Q: The target is an aspartyl protease from Actinoalloteichus hymeniacidonis: MIYPDPSLFILVPAEQSGPHRVPQSIAITVDRSAHRVLLDLGFRSSGLAALNPTATRSLIDNLDLRHAGETRLPALGRGLVPRVLSLTIHPGLGVDLAVLGDGAPRSSWRIELDQLPTLVLALIDAIDLVDPYPLPKPVEPPPPHPTAATRIEFRRREPINRTRGLHIVRAGR

The starting minibinder is: GRFRVDFFVDDQNETRRRIFELFDRNGERFRKLGVPFTLRQRSDDTLYAEVSERFLRFLLDILAQDGDFRVEIRRIA

A model of the two together, with the target as the first chain:
Amino acid sequence: MIYPDPSLFILVPAEQSGPHRVPQSIAITVDRSAHRVLLDLGFRSSGLAALNPTATRSLIDNLDLRHAGETRLPALGRGLVPRVLSLTIHPGLGVDLAVLGDGAPRSSWRIELDQLPTLVLALIDAIDLVDPYPLPKPVEPPPPHPTAATRIEFRRREPINRTRGLHIVRAGR
Amino acid sequence: GRFRVDFFVDDQNETRRRIFELFDRNGERFRKLGVPFTLRQRSDDTLYAEVSERFLRFLLDILAQDGDFRVEIRRIA
């Protein structure tokens, strides 16, 4: 089942908790037709949490950091299975996010204090797209062309064929 | 300076997953920039971002690592 639509994709820096702390971003996307903000906790995890607008506002409100503790918010996972988004406040350190439920990852994702404004701004941008009360905003048109554009192609690392003994220096030449 | 980066994509969902993975591989550098990376849809085959020059340098470095990406870069401020 595909939740995210292509209108918005925001990466917020985070760190997977565990014996080997691993930098892993949280992705924020939207499903405008279902009026949901989607939090994807880690690239290879099953940590999707789709929040309705009320739960998203509660998440934003609880990122206040004044009170230590855990808040649990209703969510849907992939395939519309029930999940819970757990938010744990660690004053002075940041917040931990985790998805709870059958088949959910066993890890949490730490967002440090200096990244919390980034998360809040991303959630506000996302909720603006899914809130059923405001009129939908149009897709932002491309800006006027500047005087010059630079086109760059990046290619996956493939072995360069050297059967003729030539080494071809890729891209950026 | 502010720059617009257009990504020309065949499969937007796959491209977003590959970008997600690439940012995770470079997570320490990404965190030090202190800003999110926001990617929006321009058309069915094009996504775009607007970034500072410092963020652009990071972005170009990581796109060169493990990606198969086609981008156009324009200065917009």
């Amino acid at each position: 089942m595909i939740y995210p639509d292509p209108s918005l994709f925001i990466l917020v820096p985070a760190e997977q908790s565990g014996p080997h702390r691993v930098p892993q971003s949280i992705a924020i996307t939207v499903d405008r037709s279902a009026h949901r903000v989607l939090l994807d906790l880690g690239f290879r995890s099953s940590g999707l949490a789709a929040l309705n607008p009320t739960a998203t506002r509660s998440l934003i409100d609880n990122l206040d950091l004044r009170h230590a503790g855990e808040t649990r918010l209703p969510a849907l996972g992939r395939g519309l299975v029930p999940r819970v988004l757990s938010l744990t406040i660690h004053p002075g350190l940041g917040v931990d996010l985790a998805v709870l439920g059958d088949g959910a990852p066993r890890s949490s994702w730490r967002i440090e204090l200096d990244q919390l404004p980034t998360l809040v701004l991303a959630l506000i941008d996302a909720i603006d797209l899914v809130d059923p009360y405001p009129l939908p905003k149009p897709v932002e048109p491309p800006p006027p062309h500047p005087t010059a554009a630079t086109r760059i192609e990046f290619r996956r690392r493939e072995p360069i064929n050297r059967t003729r003994g030539l080494h071809i220096v890729r891209a950026g030449r | 300076g502010r720059f617009r980066v257009d990504f020309f994509v065949d499969d937007q969902n796959e491209t977003r997953r590959r970008i997600f993975e690439l940012f995770d591989r470079n997570g320490e550098r990404f965190r030090k920039l202190g800003v999110p990376f926001t990617l929006r849809q321009r058309s069915d085959d094009t996504l775009y971002a607007e970034v500072s020059e410092r963020f652009l340098r990071f972005l170009l470095d990581i796109l060169a690592q493990d990606g198969d990406f086609r981008v156009e870069i324009r200065r917009i401020a």

Where do they meet?

A: Binder strand 2 pairs with target F9 and L11, while helix 1 covers those residues and target S25. Strand 4 runs along target T150 to F154. All structures and outcomes here are computed, not measured.

Q: What does D24S+R75E do to the binder?

A: It is predicted to be advantageous and becomes the parent. In helix 1, serine keeps aspartate's hydrogen bond to the target S25 backbone but loses target F43 as the pose shifts. Position 75 only grazes the target either way, and neither mutation can be credited alone.

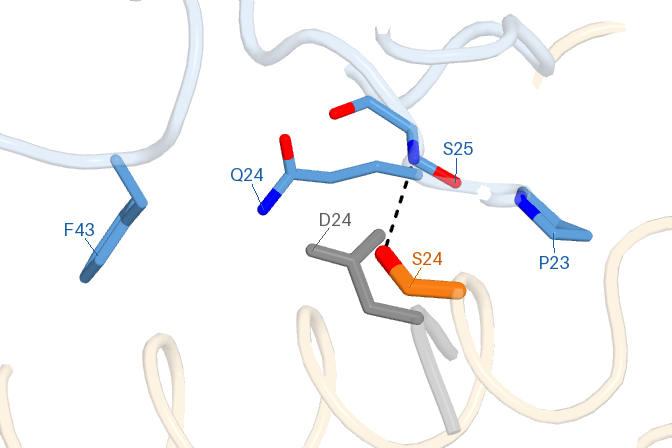
D24S beside target Q24, S25 and F43, with the old side chain gray, the new orange and the target blue. These views use one predicted model apiece and draw its polar contacts as dashes; a bond that most other predictions lack is treated as absent in the text.

Q: And F69Y+E72R, on strand 4?

A: This mutant is predicted to be damaging. Y69 gains a backbone hydrogen bond with target H167, and position 72 has no steady partner before or after, so the contacts leave the loss unexplained.

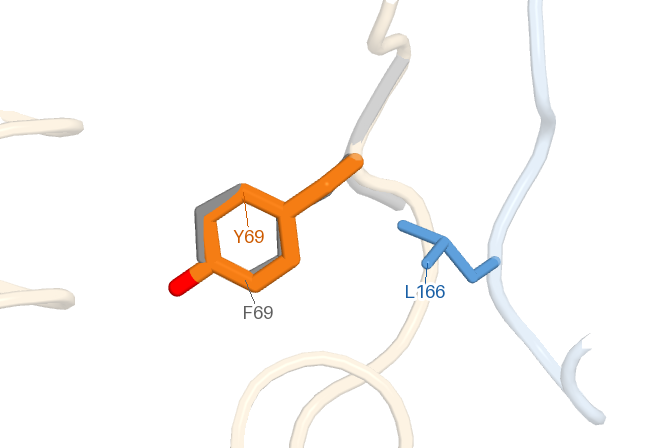
F69Y near target L166, with the old binder laid onto the new pose.

Q: What about F37S+D66E+E72Y?

A: It is predicted to be severely damaging, with no reliable pose. Of the three, only F37 holds the target in the parent, through backbone pairing and packing with L11. Losing that ring is the likeliest cause.

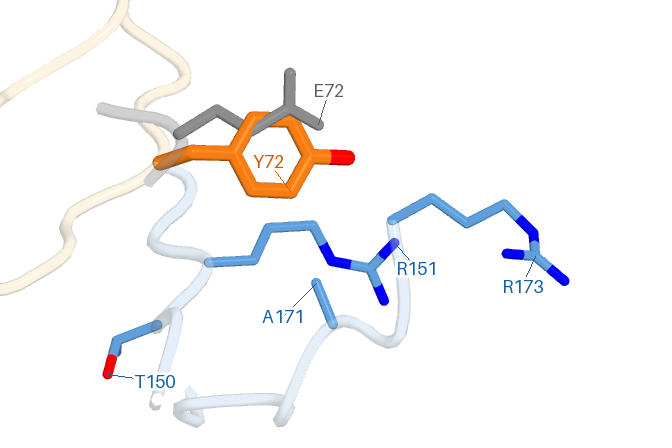
E72Y near target T150 and R151.

Q: How does F23W+P36D+L39I fare?

A: Heavy damage is predicted, and the binder's placement becomes uncertain. The parent residues rest against target L11, T118 and F9, respectively. Extra bulk or charge may fit poorly there, but the effects cannot be separated.

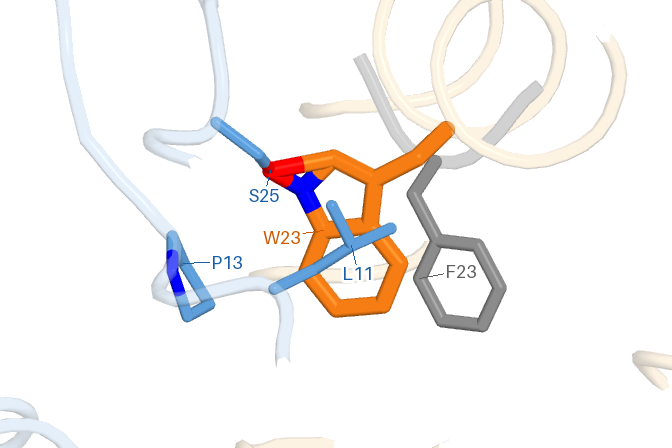
F23W beside target L11, P13 and S25.

Q: What of P36I+D66Y?

A: The pair is predicted to be very damaging, leaving no dependable pose. Loop residue P36 lies against target T118, whereas D66 in helix 2 has no steady partner. A branched side chain may disturb the loop leading into strand 2.

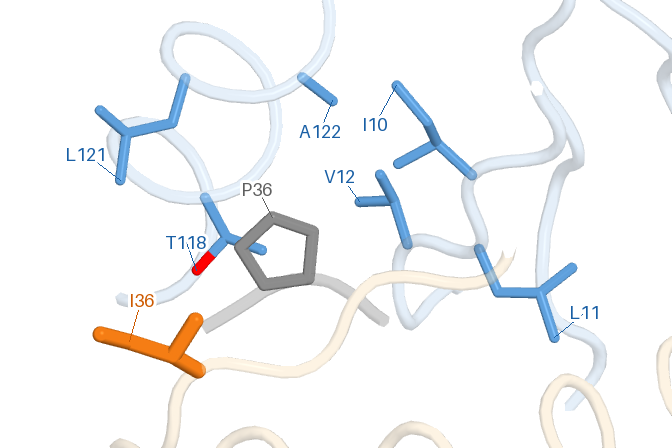
P36I laid onto the earlier pose, near target I10 and T118.

Q: And P36K+R40M?

A: It is predicted to be damaging. Lysine keeps target T118, reaches I10, L121 and A122, and forms a salt bridge with target D125. However, M40 loosens arginine's packing against target L8 and the pose shifts, which may outweigh those gains.

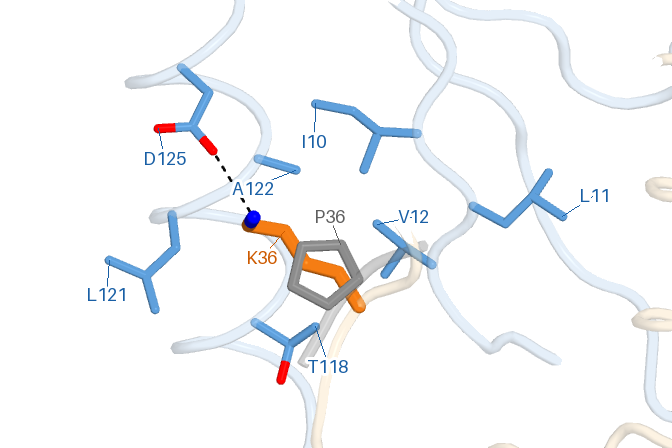
P36K among target I10, T118 and D125.

Q: What happens with V35Y+R74L?

A: The prediction is strongly damaging. L74 replaces a charge near the similarly positive target R151 with packing against P146 and A149. Loop position 35 goes from brushing target T118 to brushing L11, P13 and S25, so tyrosine's bulk may displace the binder.

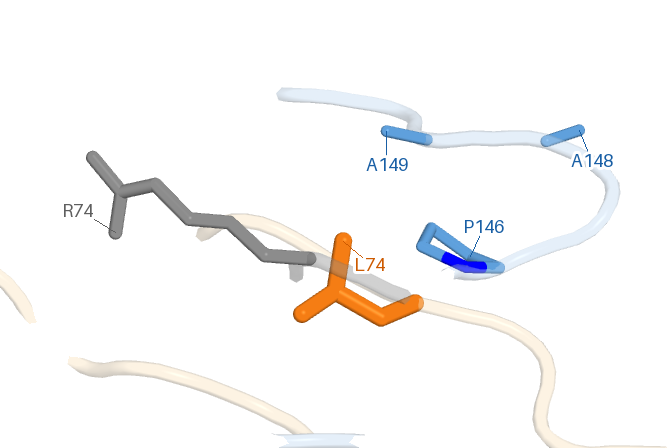
R74L beside target P146 and A149.

Q: How about R16L+A64G?

A: This is predicted to be advantageous and becomes the parent. In helix 1, leucine gives up arginine's hydrogen bond to target P6, keeps packing against P6 and F9, and adds Y3. That nonpolar patch plausibly prefers leucine, though G64, now grazing target F154, may contribute.

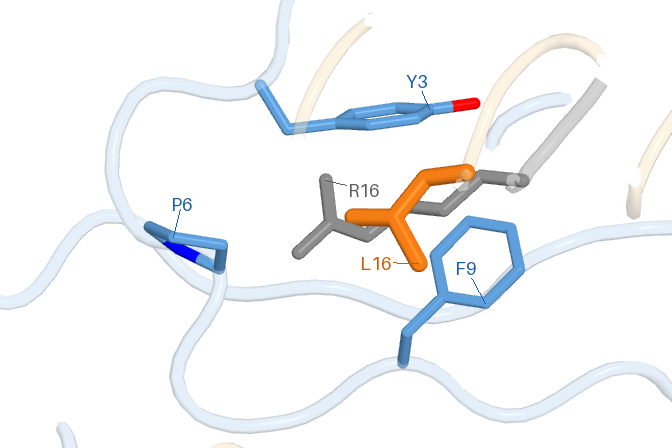
R16L with target Y3, P6 and F9.

Q: What does S24A+F37H+R70K do?

A: It is predicted to be highly damaging, with no trustworthy pose. In this parent, S24 touches lightly and R70 has no steady partner. Suspicion falls on placing polar histidine against target L11.

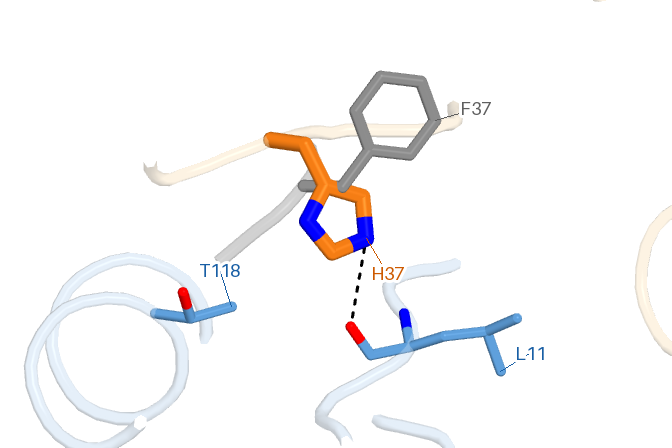
F37H near target L11 and T118.

Q: And R18Y+R31L, in helix 1?

A: Severe damage is predicted, and no clear pose emerges. R18 has no steady contact, but R31 lies against target P13 and forms salt bridges with E15 and E112. Leucine cannot pair with those acids, which may explain the loss.

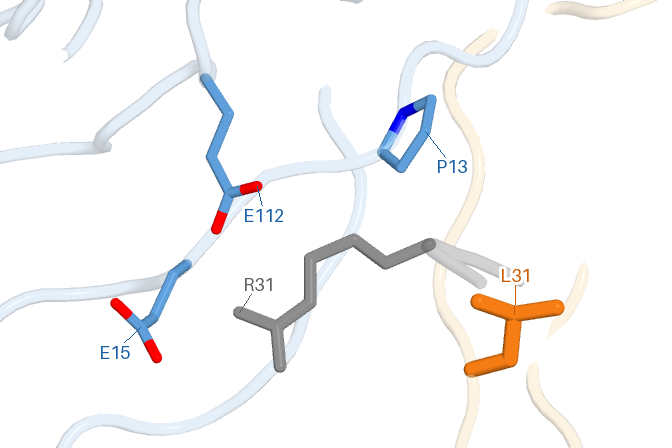
R31L laid onto the earlier pose, near target P13, E15 and E112.

Q: What about F20R+F23Y+F30P?

A: The mutant is predicted to be damaging. R20 gains a salt bridge with target D40 but packs less widely than phenylalanine, while Y23 retains target L11. P30 loses most of the packing along target L11 to P13, and proline may also distort helix 1.

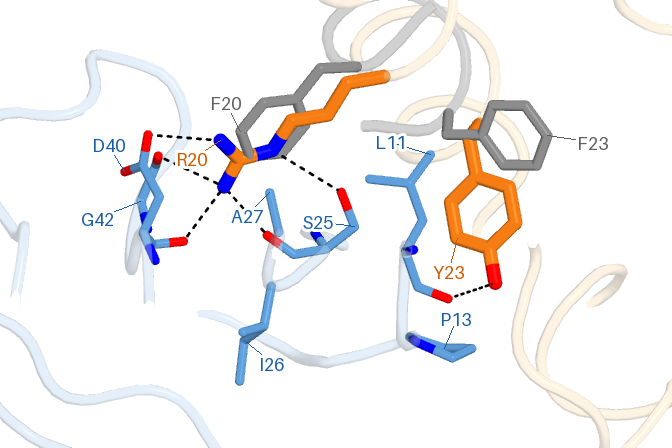
F20R and F23Y near target L11, S25 and D40.

Q: How does P36A+Q41P compare?

A: It is predicted to be tolerated, about level with the parent, which stays. Alanine only brushes target T118, and P41, lacking an amide hydrogen, loses backbone pairing with target S7. New contacts, including binder R70 with target E153, may compensate.

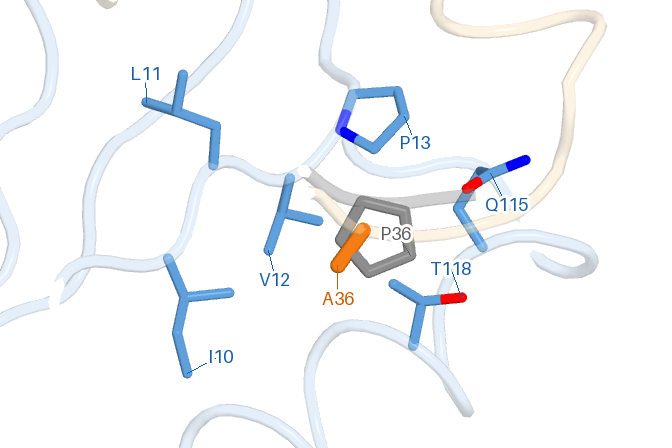
P36A near target I10, V12 and T118.

Q: And T38R+L39I+I73V?

A: These are predicted to be tolerated, without gain, and are not kept. R38 retains target I10 and adds a salt bridge with D125, while V73 loosens contact with target I152. I39 preserves pairing and packing with target F9, suggesting it was not the main problem in F23W+P36D+L39I.

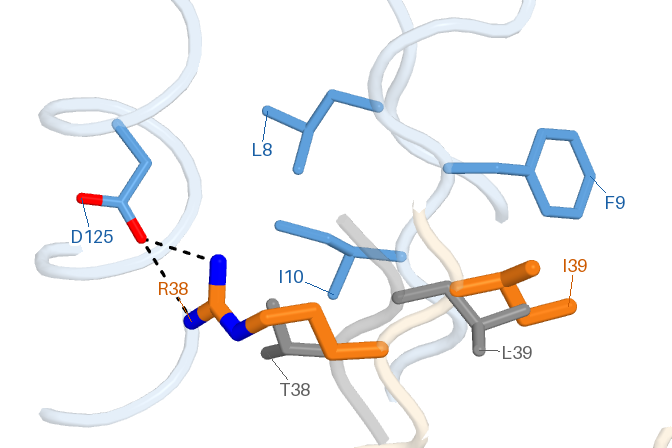
T38R and L39I beside target F9, I10 and D125.

Q: What of F23L+F30L?

A: It is predicted to be badly damaging, without a credible pose. Both rings cover target L11, and F30 also reaches target V12, P13 and S25. Leucine is hydrophobic too, but probably cannot fill the same space.

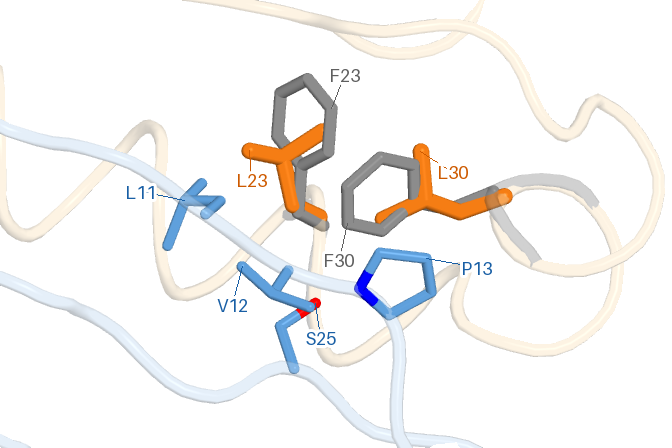
F23L and F30L laid onto the earlier pose, near target L11 and P13.

Q: What happens with R40E+L47F?

A: The prediction is severely damaging, with a different pose. R40 rests against target L8 and pairs with D125, which glutamate would be expected to repel. Strand 3's L47 grazes target P6 in the parent, and neither new residue holds a steady contact.

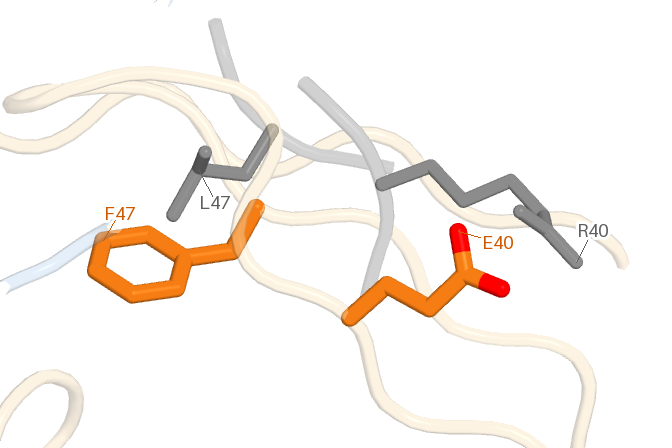
R40E and L47F, with the old binder laid onto the new pose.

Q: And Q41K+L47F+A77S?

A: It is predicted to be advantageous and is kept. K41 retains backbone pairing with target S7 but leaves P6, against which binder F47 now packs. Position 77 remains without a partner. F47's presence here points to R40E as the likelier culprit in the previous mutant.

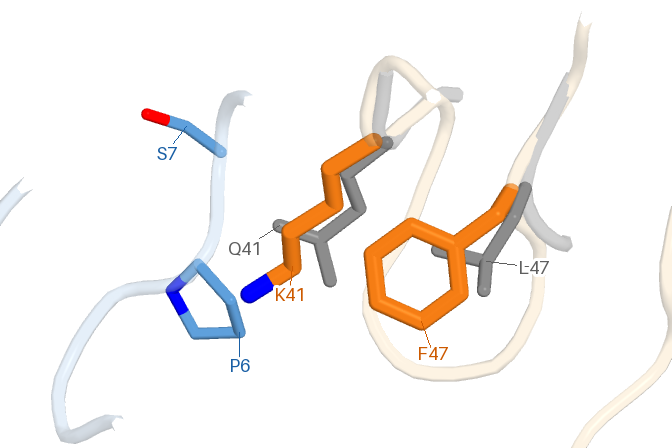
Q41K and L47F beside target P6 and S7.

Q: Which design is best overall?

A: R16L+D24S+Q41K+L47F+A64G+R75E+A77S is predicted to be far better than the start: GRFRVDFFVDDQNETLRRIFELFSRNGERFRKLGVPFTLRKRSDDTFYAEVSERFLRFLLDILGQDGDFRVEIREIS

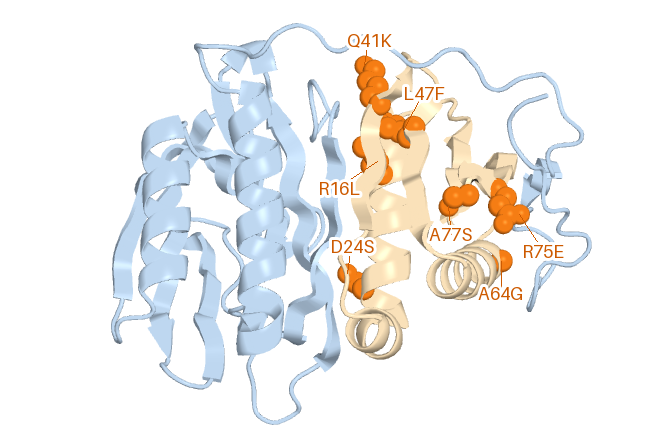
The final complex, with the target pale blue, the binder pale orange and mutated side chains as orange spheres.

Q: What does this target want from a binder?

A: The predictions favor backbone pairing on two fronts: binder 37, 39 and 41 with target L11, F9 and S7, and strand 4 with target T150 to F154. They favor phenylalanines at binder 20, 23, 30 and 37 around target L11, leucine at 16 and phenylalanine at 47 against target P6, and serine at 24 beside target S25. Arginine appears to suit binder 31 and 40, near target acids, and proline or alanine suits 36.

They disfavor shrinking the central rings or making them polar, removing those arginines, and crowding the loop at 35 and 36. Because mutations come in groups, each preference is an inference.